The target is an HPr family phosphocarrier from Bacillota, a small protein of a kind known for relaying phosphate during bacterial sugar uptake.

Target sequence: MIVRELEVLNELGFHSRVACRITRSAGEFQSSVHVKKNGQSFDLKNVTGVMMANAKHGDVVTVEIEGPDEEAAAAAMEKLFAEKFGER

Starting binder, a 93-residue minibinder: SDEDKEIEKLIKKLTKPLLKLMVIQIIEEEDDDDDDDDDEDEIEELAKAQKEDFDKLIEHGVSQKKLAKVFKRVEKNAKQLKKEIKKKKKKKR

Structure prediction before any mutation:
């Protein structure tokens, strides 16, 4: 299992376009990808999960990745968050 | 009740920006061009509207199950629009 603390850097935070981008990226991998926030776990392969996580600009979320391709999945999540999900 | 009416109004208001933002993402995945800069004001407006209405629904205590049904319906509509966009691209060629 890989655990990463990732900051939400885009000004708009999580919304439905971001949820689609996160879900598509996470869905490329066999590994599970979850955000832990406020004692709850949200599945990043599900648009509803990302929306319910409701992370805002400046939030630091704990992302847990576990599976056969967890290193690639973690790298993909790190890159996606660092690139602000392609937003300014 | 008045609260139930407000919740239905918020769900209706939420659906449009939710759908539009998903469709914008679908178009970008297909085209992969640099229109992102031209659309940023629209994306910001839609995202703010979506978050405002979504936050209000959470405050009213709307269940995750009900919200999931809304998201699922909008996602289904977005996938249908993706199929229509593909048809138009093929016709133009």
């Amino acid at each position: 299992m890989i655990v990463r603390e990732l900051e939400v850097l885009n000004e708009l935070g999580f919304h439905s376009r971001v949820a689609c981008r996160i879900t598509r990226s996470a869905g490329e991998f066999q590994s599970s990808v979850h955000v832990k926030k406020n004692g709850q776990s949200f599945d990043l392969k599900n648009v509803t999960g990302v929306m319910m996580a409701n992370a805002k600009h400046g939030d630091v979320v704990t992302v847990e990745i576990e599976g056969p391709d967890e290193e690639a999945a973690a790298a993909a999540m790190e890159k996606l968050f660092a690139e602000k999900f392609g937003e300014r | 009740s008045d609260e139930d009416k407000e919740i239905e109004k918020l769900i209706k208001k939420l659906t449009k920006p939710l759908l539009k933002l998903m469709v914008i993402q679908i178009i970008e995945e297909e085209d992969d061009d640099d229109d992102d800069d031209d659309d940023e004001d629209e994306i910001e407006e839609l995202a703010k509207a979506q978050k405002e209405d979504f936050d209000k629904l959470i405050e009213h205590g709307v269940s995750q199950k009900k919200l999931a049904k809304v998201f699922k319906r909008v996602e289904k509509n977005a996938k249908q629009l993706k199929k229509e966009i593909k048809k138009k691209k093929k016709k133009k060629r």

The site spans a loop (L12 to H15), a helix bearing S16, R17, C20, R21 and R24, and a second helical stretch with V47, T48, M51 and M52, followed by N54 to K56. Three binder helices face it. All structures and effects on binding here are computational calls, not measurements. Each variant makes one change to the incumbent, the best design so far.

## Variant 1: A47H

Is the A47H variant predicted to be the better binder here?

Prediction: No, far worse. In binder helix 2, A47 rests against the target's L12 and H15. With histidine, no reliable complex emerges. The ring may be hard to accommodate in this design, though there are no contacts to confirm it.

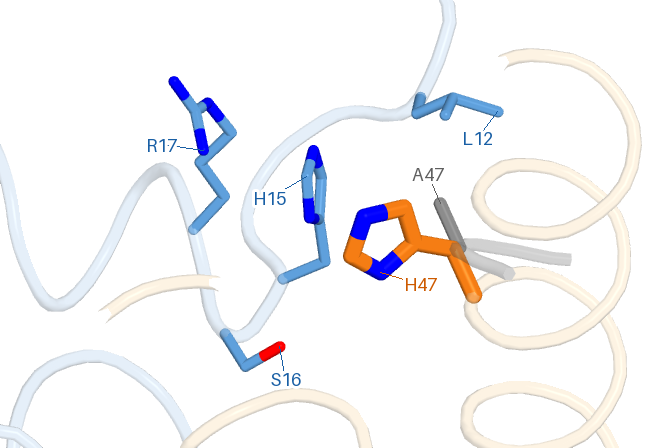
A47H beside target L12, H15, S16 and R17, with the old side chain gray, the new one orange and target residues blue. Dashes in these pictures mark polar contacts in a single prediction; the text goes by what most predictions agree on, which may be fewer bonds.

## Variant 2: L18E

Would the L18E variant bind the target less well than the incumbent?

Prediction: Yes, less well. In helix 1, L18 lies against the target's S16 and hydrogen-bonds to it through the backbone. Glutamate keeps the touch but loses the bond. The binder's Q50 also loses a bond to S16, and its L21 leaves the target's R17. An unpaired charge probably sits poorly here.

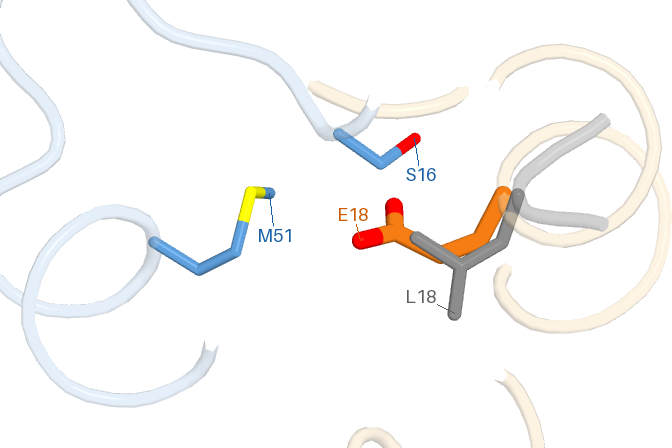
L18E with target S16 and M51.

## Variant 3: E28G

Is this a worse binder than the incumbent after E28G?

Prediction: Yes, it binds worse. E28, in helix 1, forms salt bridges with the target's R17 and R21, whereas glycine makes no lasting contact. The lost charge pairing is a likely cause, and glycine may also loosen the helix.

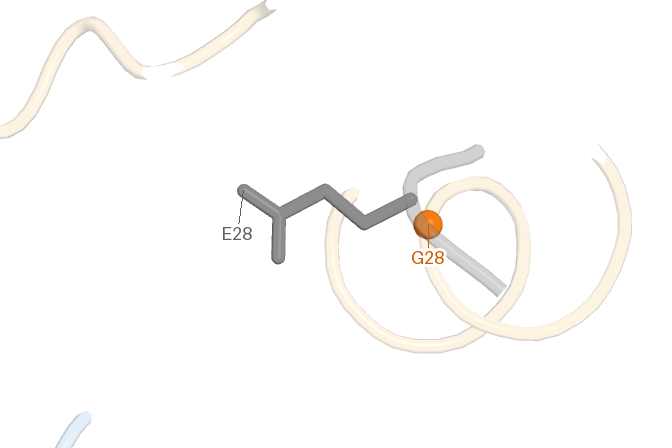
E28G, with the old binder laid onto the new pose and no target residue near enough to draw.

## Variant 4: E75N

Does E75N render the binder less effective at binding the target?

Prediction: No, about equally effective. Both residues lean on the target's V47 from helix 3, and nearby contacts shuffle a little. Valine offers no charge to pair with, so the acid appears dispensable. The incumbent stays.

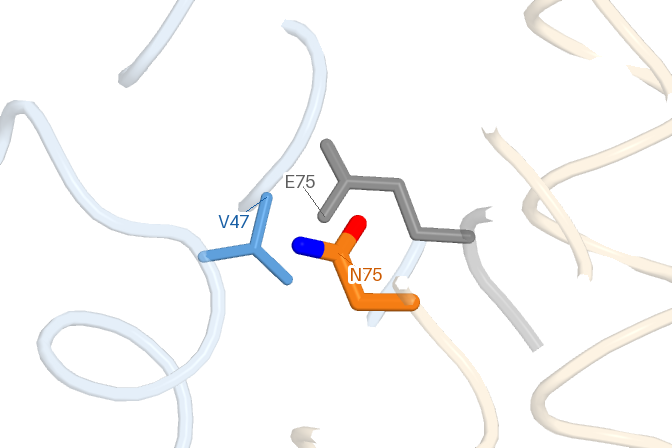
E75N next to target V47.

## Variant 5: Q64E

Is the Q64E variant predicted to be the better binder here?

Prediction: No, comparable. Glutamine and glutamate have nearly the same shape, and either one touches the target's M52 from helix 3. The added charge seems to matter little, and Q64 is retained.

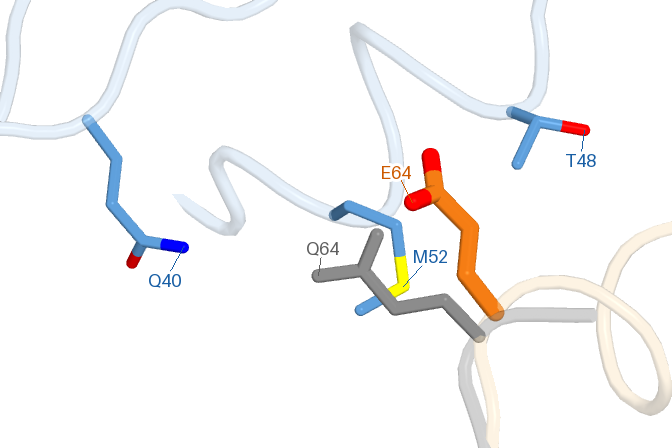
Q64E with target Q40, T48 and M52.

## Variant 6: F71I

Would the F71I variant bind the target less well than the incumbent?

Prediction: No, it would bind better, and it becomes the incumbent. In helix 3, F71 covers the target's T48, M51 and M52, and isoleucine reaches the same residues. The contacts alone do not explain the gain, but a smaller hydrophobic side chain may fit this largely nonpolar patch more comfortably than a rigid ring.

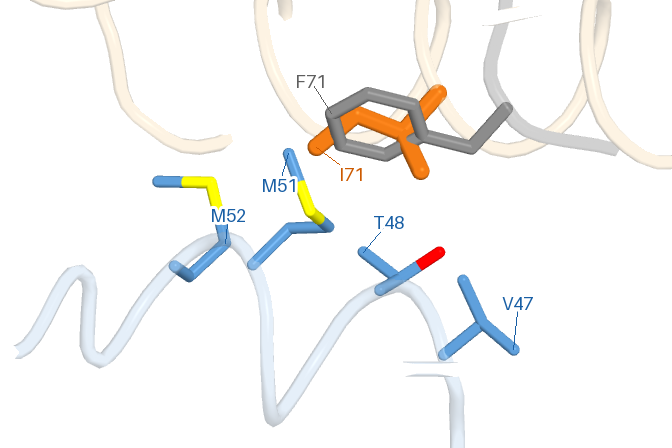
F71I against target V47, T48, M51 and M52.

## Variant 7: K51M

Is this a worse binder than the incumbent after K51M?

Prediction: No, it binds better, so K51M is carried forward with F71I. In helix 2, the binder's K51 touches the target's L12, while methionine settles against F14, H15 and K56. The binder's L18 also gains contact with the target's M51, as its F54 loses it. A flexible, uncharged chain plausibly packs better on these loops and removes a positive charge near the target's K56.

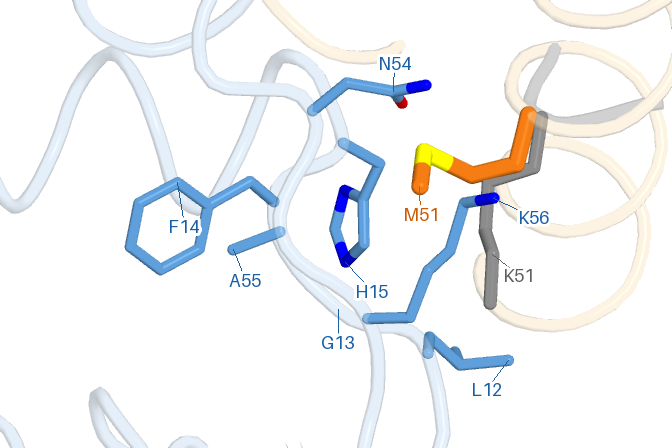
K51M among target loop residues, including L12, F14, H15 and K56.

## Variant 8: E44K

Does E44K render the binder less effective at binding the target?

Prediction: No, roughly as effective, and the incumbent stands. E44, in helix 2, touches the target's L12 and pairs with its R88. Lysine keeps only the L12 contact, and the binder's E40 loses its salt bridge to the target's R17. Neither bridge seems essential in this variant.

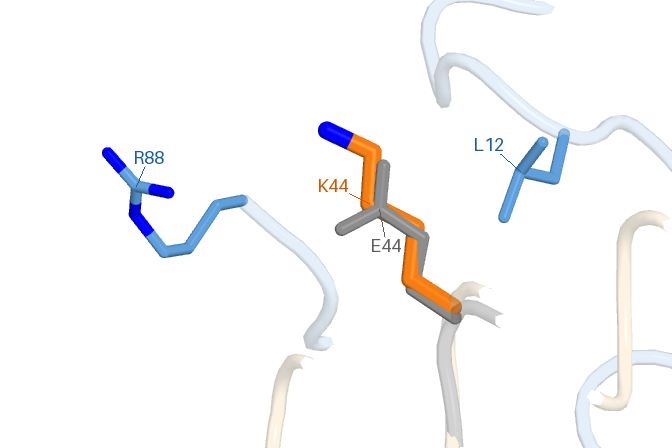
E44K with target L12 and R88.

## Variant 9: L21K

Is the L21K variant predicted to be the better binder here?

Prediction: No, much worse. From helix 1, L21 lies against the target's R17, but lysine only grazes S16. The binder's Q25 loses its hydrogen bonds to R17 and R21, and its L18 loses the backbone bond to S16. Replacing leucine seems to unsettle this helix, perhaps aggravated by a positive charge beside arginine.

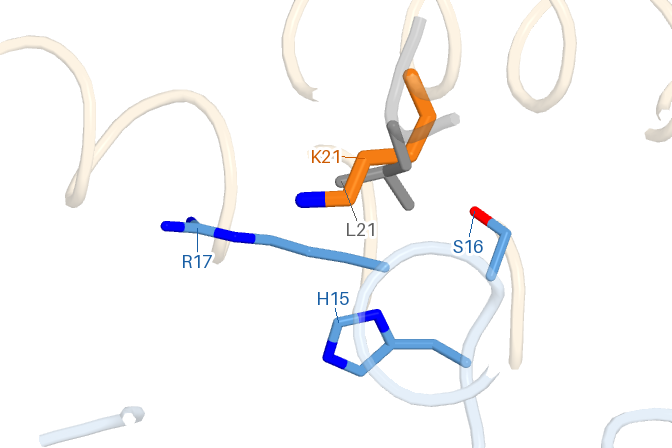
L21K near target H15, S16 and R17.

## Variant 10: A68T

Would the A68T variant bind the target less well than the incumbent?

Prediction: No, about as well. In helix 3, A68 just brushes the target's T48 and M52, and threonine makes fuller contact with T48. The binder's F54 gains the target's M52 while its I71 gives it up. The trade looks even, and alanine stays.

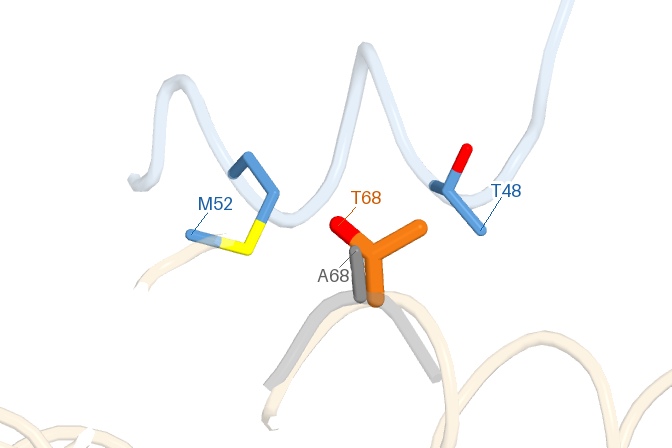
A68T facing target T48 and M52.

## Variant 11: A47H

Is this a worse binder than the incumbent after A47H, now made alongside F71I and K51M?

Prediction: No, it binds better and becomes the incumbent. Alanine touches the target's L12 and H15, whereas histidine lies against H15 and hydrogen-bonds to S16. The binder's F54 and A68 gain contact with the target's M52, while helix 1 gives up contacts with S16, R17 and C20.

This same change fares far worse in the starting design. F71I, K51M or both presumably let the ring settle, but no variant separates their roles. A change's value can depend on the rest of the binder.

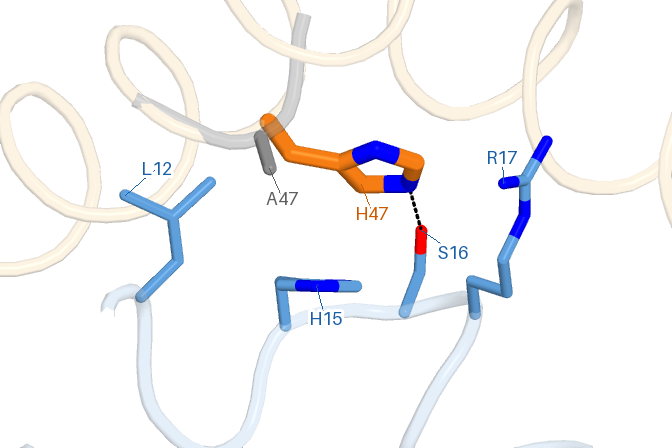
A47H with target L12, H15, S16 and R17.

## Variant 12: I71S

Does I71S render the binder less effective at binding the target?

Prediction: Yes, far less effective. I71 sits on the target's T48 and M51, and the serine variant has no dependable placement. Serine is probably too small and polar to cover this patch, so the benefit of trimming phenylalanine has a limit.

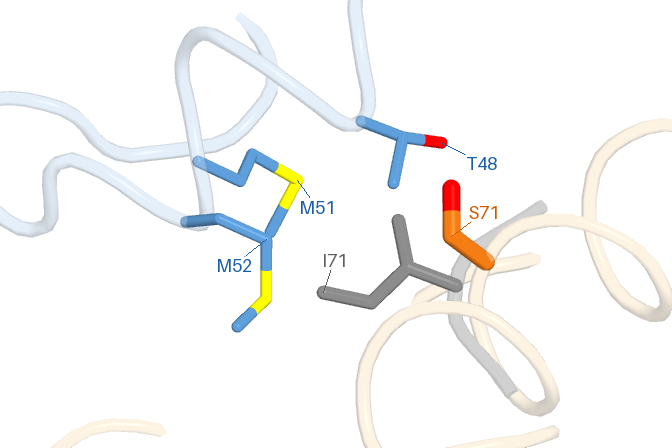
I71S, laid onto the earlier design's pose, with target T48, M51 and M52.

## Variant 13: L21I

Is the L21I variant predicted to be the better binder here?

Prediction: No, far worse. L21 now scarcely reaches the target's S16, while isoleucine contacts both S16 and R17. However, the binder's H47 trades its bond to S16 for contact with R17, and its Q25 and E40 lose their hold on that arginine. Since lysine also fares badly, leucine's particular shape may keep its neighbours in position. Extra contact need not mean a better fit.

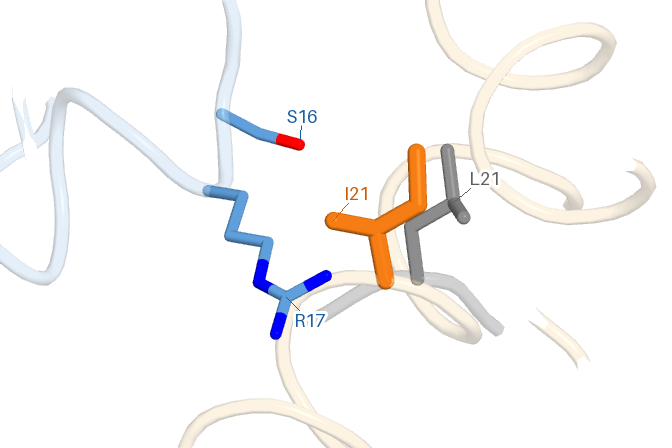
L21I beside target S16 and R17.

## Variant 14: E40K

Would the E40K variant bind the target less well than the incumbent?

Prediction: Yes, less well. E40, in helix 2, forms a salt bridge with the target's R17, and lysine finds no steady partner. The E44K variant loses that bridge without evident cost, so repulsion between lysine and R17 may be part of the penalty here.

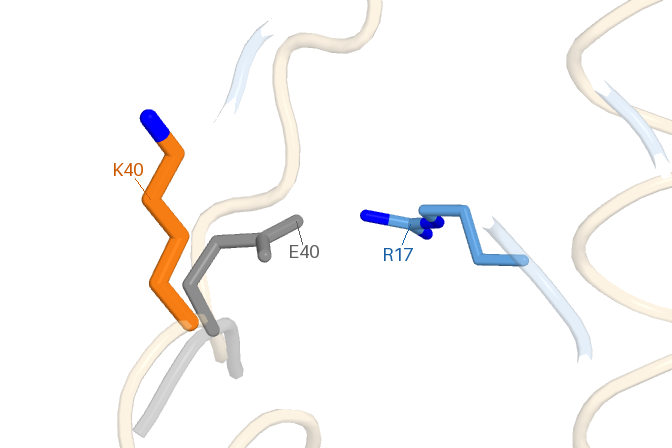
E40K with target R17.

## Variant 15: Q50S

Is this a worse binder than the incumbent after Q50S?

Prediction: Yes, it binds far worse. From helix 2, Q50 rests on the target's H15 and hydrogen-bonds to S16, including its backbone. With serine, the modelled complex is too uncertain to read. Serine can form hydrogen bonds but likely lacks the reach to make these.

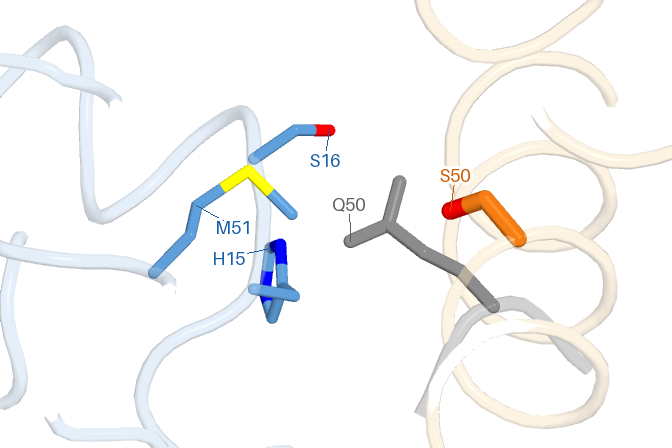
Q50S with target H15, S16 and M51.

## Variant 16: I71K

Does I71K render the binder less effective at binding the target?

Prediction: Yes, much less effective. Isoleucine covers the target's T48 and M51, while lysine yields no trustworthy pose. Lysine has length to spare but would probably press a charge against a nonpolar surface. Together with serine, it suggests that this position needs hydrophobic bulk.

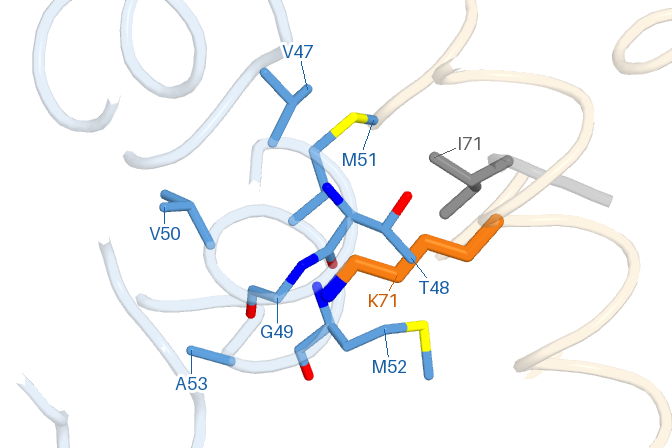
I71K, laid onto the earlier design's pose, with target residues including V47, T48, M51 and M52.

## What this target wants

The best design is variant 11, carrying A47H, K51M and F71I. It is predicted to bind far better than the start, with a confidently modelled interface.

Final sequence: SDEDKEIEKLIKKLTKPLLKLMVIQIIEEEDDDDDDDDDEDEIEELHKAQMEDFDKLIEHGVSQKKLAKVIKRVEKNAKQLKKEIKKKKKKKR

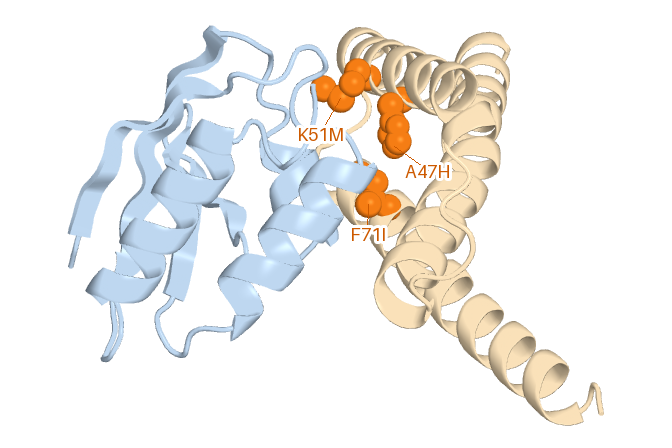
The whole final complex, with the target pale blue, the binder pale orange and side chains that differ from the start as orange spheres.

The predictions favor hydrophobic cover for the target's T48, M51 and M52. At binder position 71, isoleucine does better than phenylalanine, with the binder's F54, L67 and A68 lying on the target's M52 nearby. Against the target's F14, H15 and K56, they favor methionine over lysine at binder position 51.

At the target's H15 and S16, they favor polar side chains long enough to hydrogen-bond: the binder's Q50, and H47 once the other two changes are present. Toward the target's R17, they favor keeping the acidic E28 and E40, while the binder's E29 pairs with R24. Leucine remains the preferred residue at binder positions 18 and 21.

Binder positions 44, 64, 68 and 75 tolerate the changes tried. The predictions argue against a charge at 18, 21 or 71, a positive charge at 40, glycine at 28, serine at 50 or 71, and even the seemingly mild move to isoleucine at 21.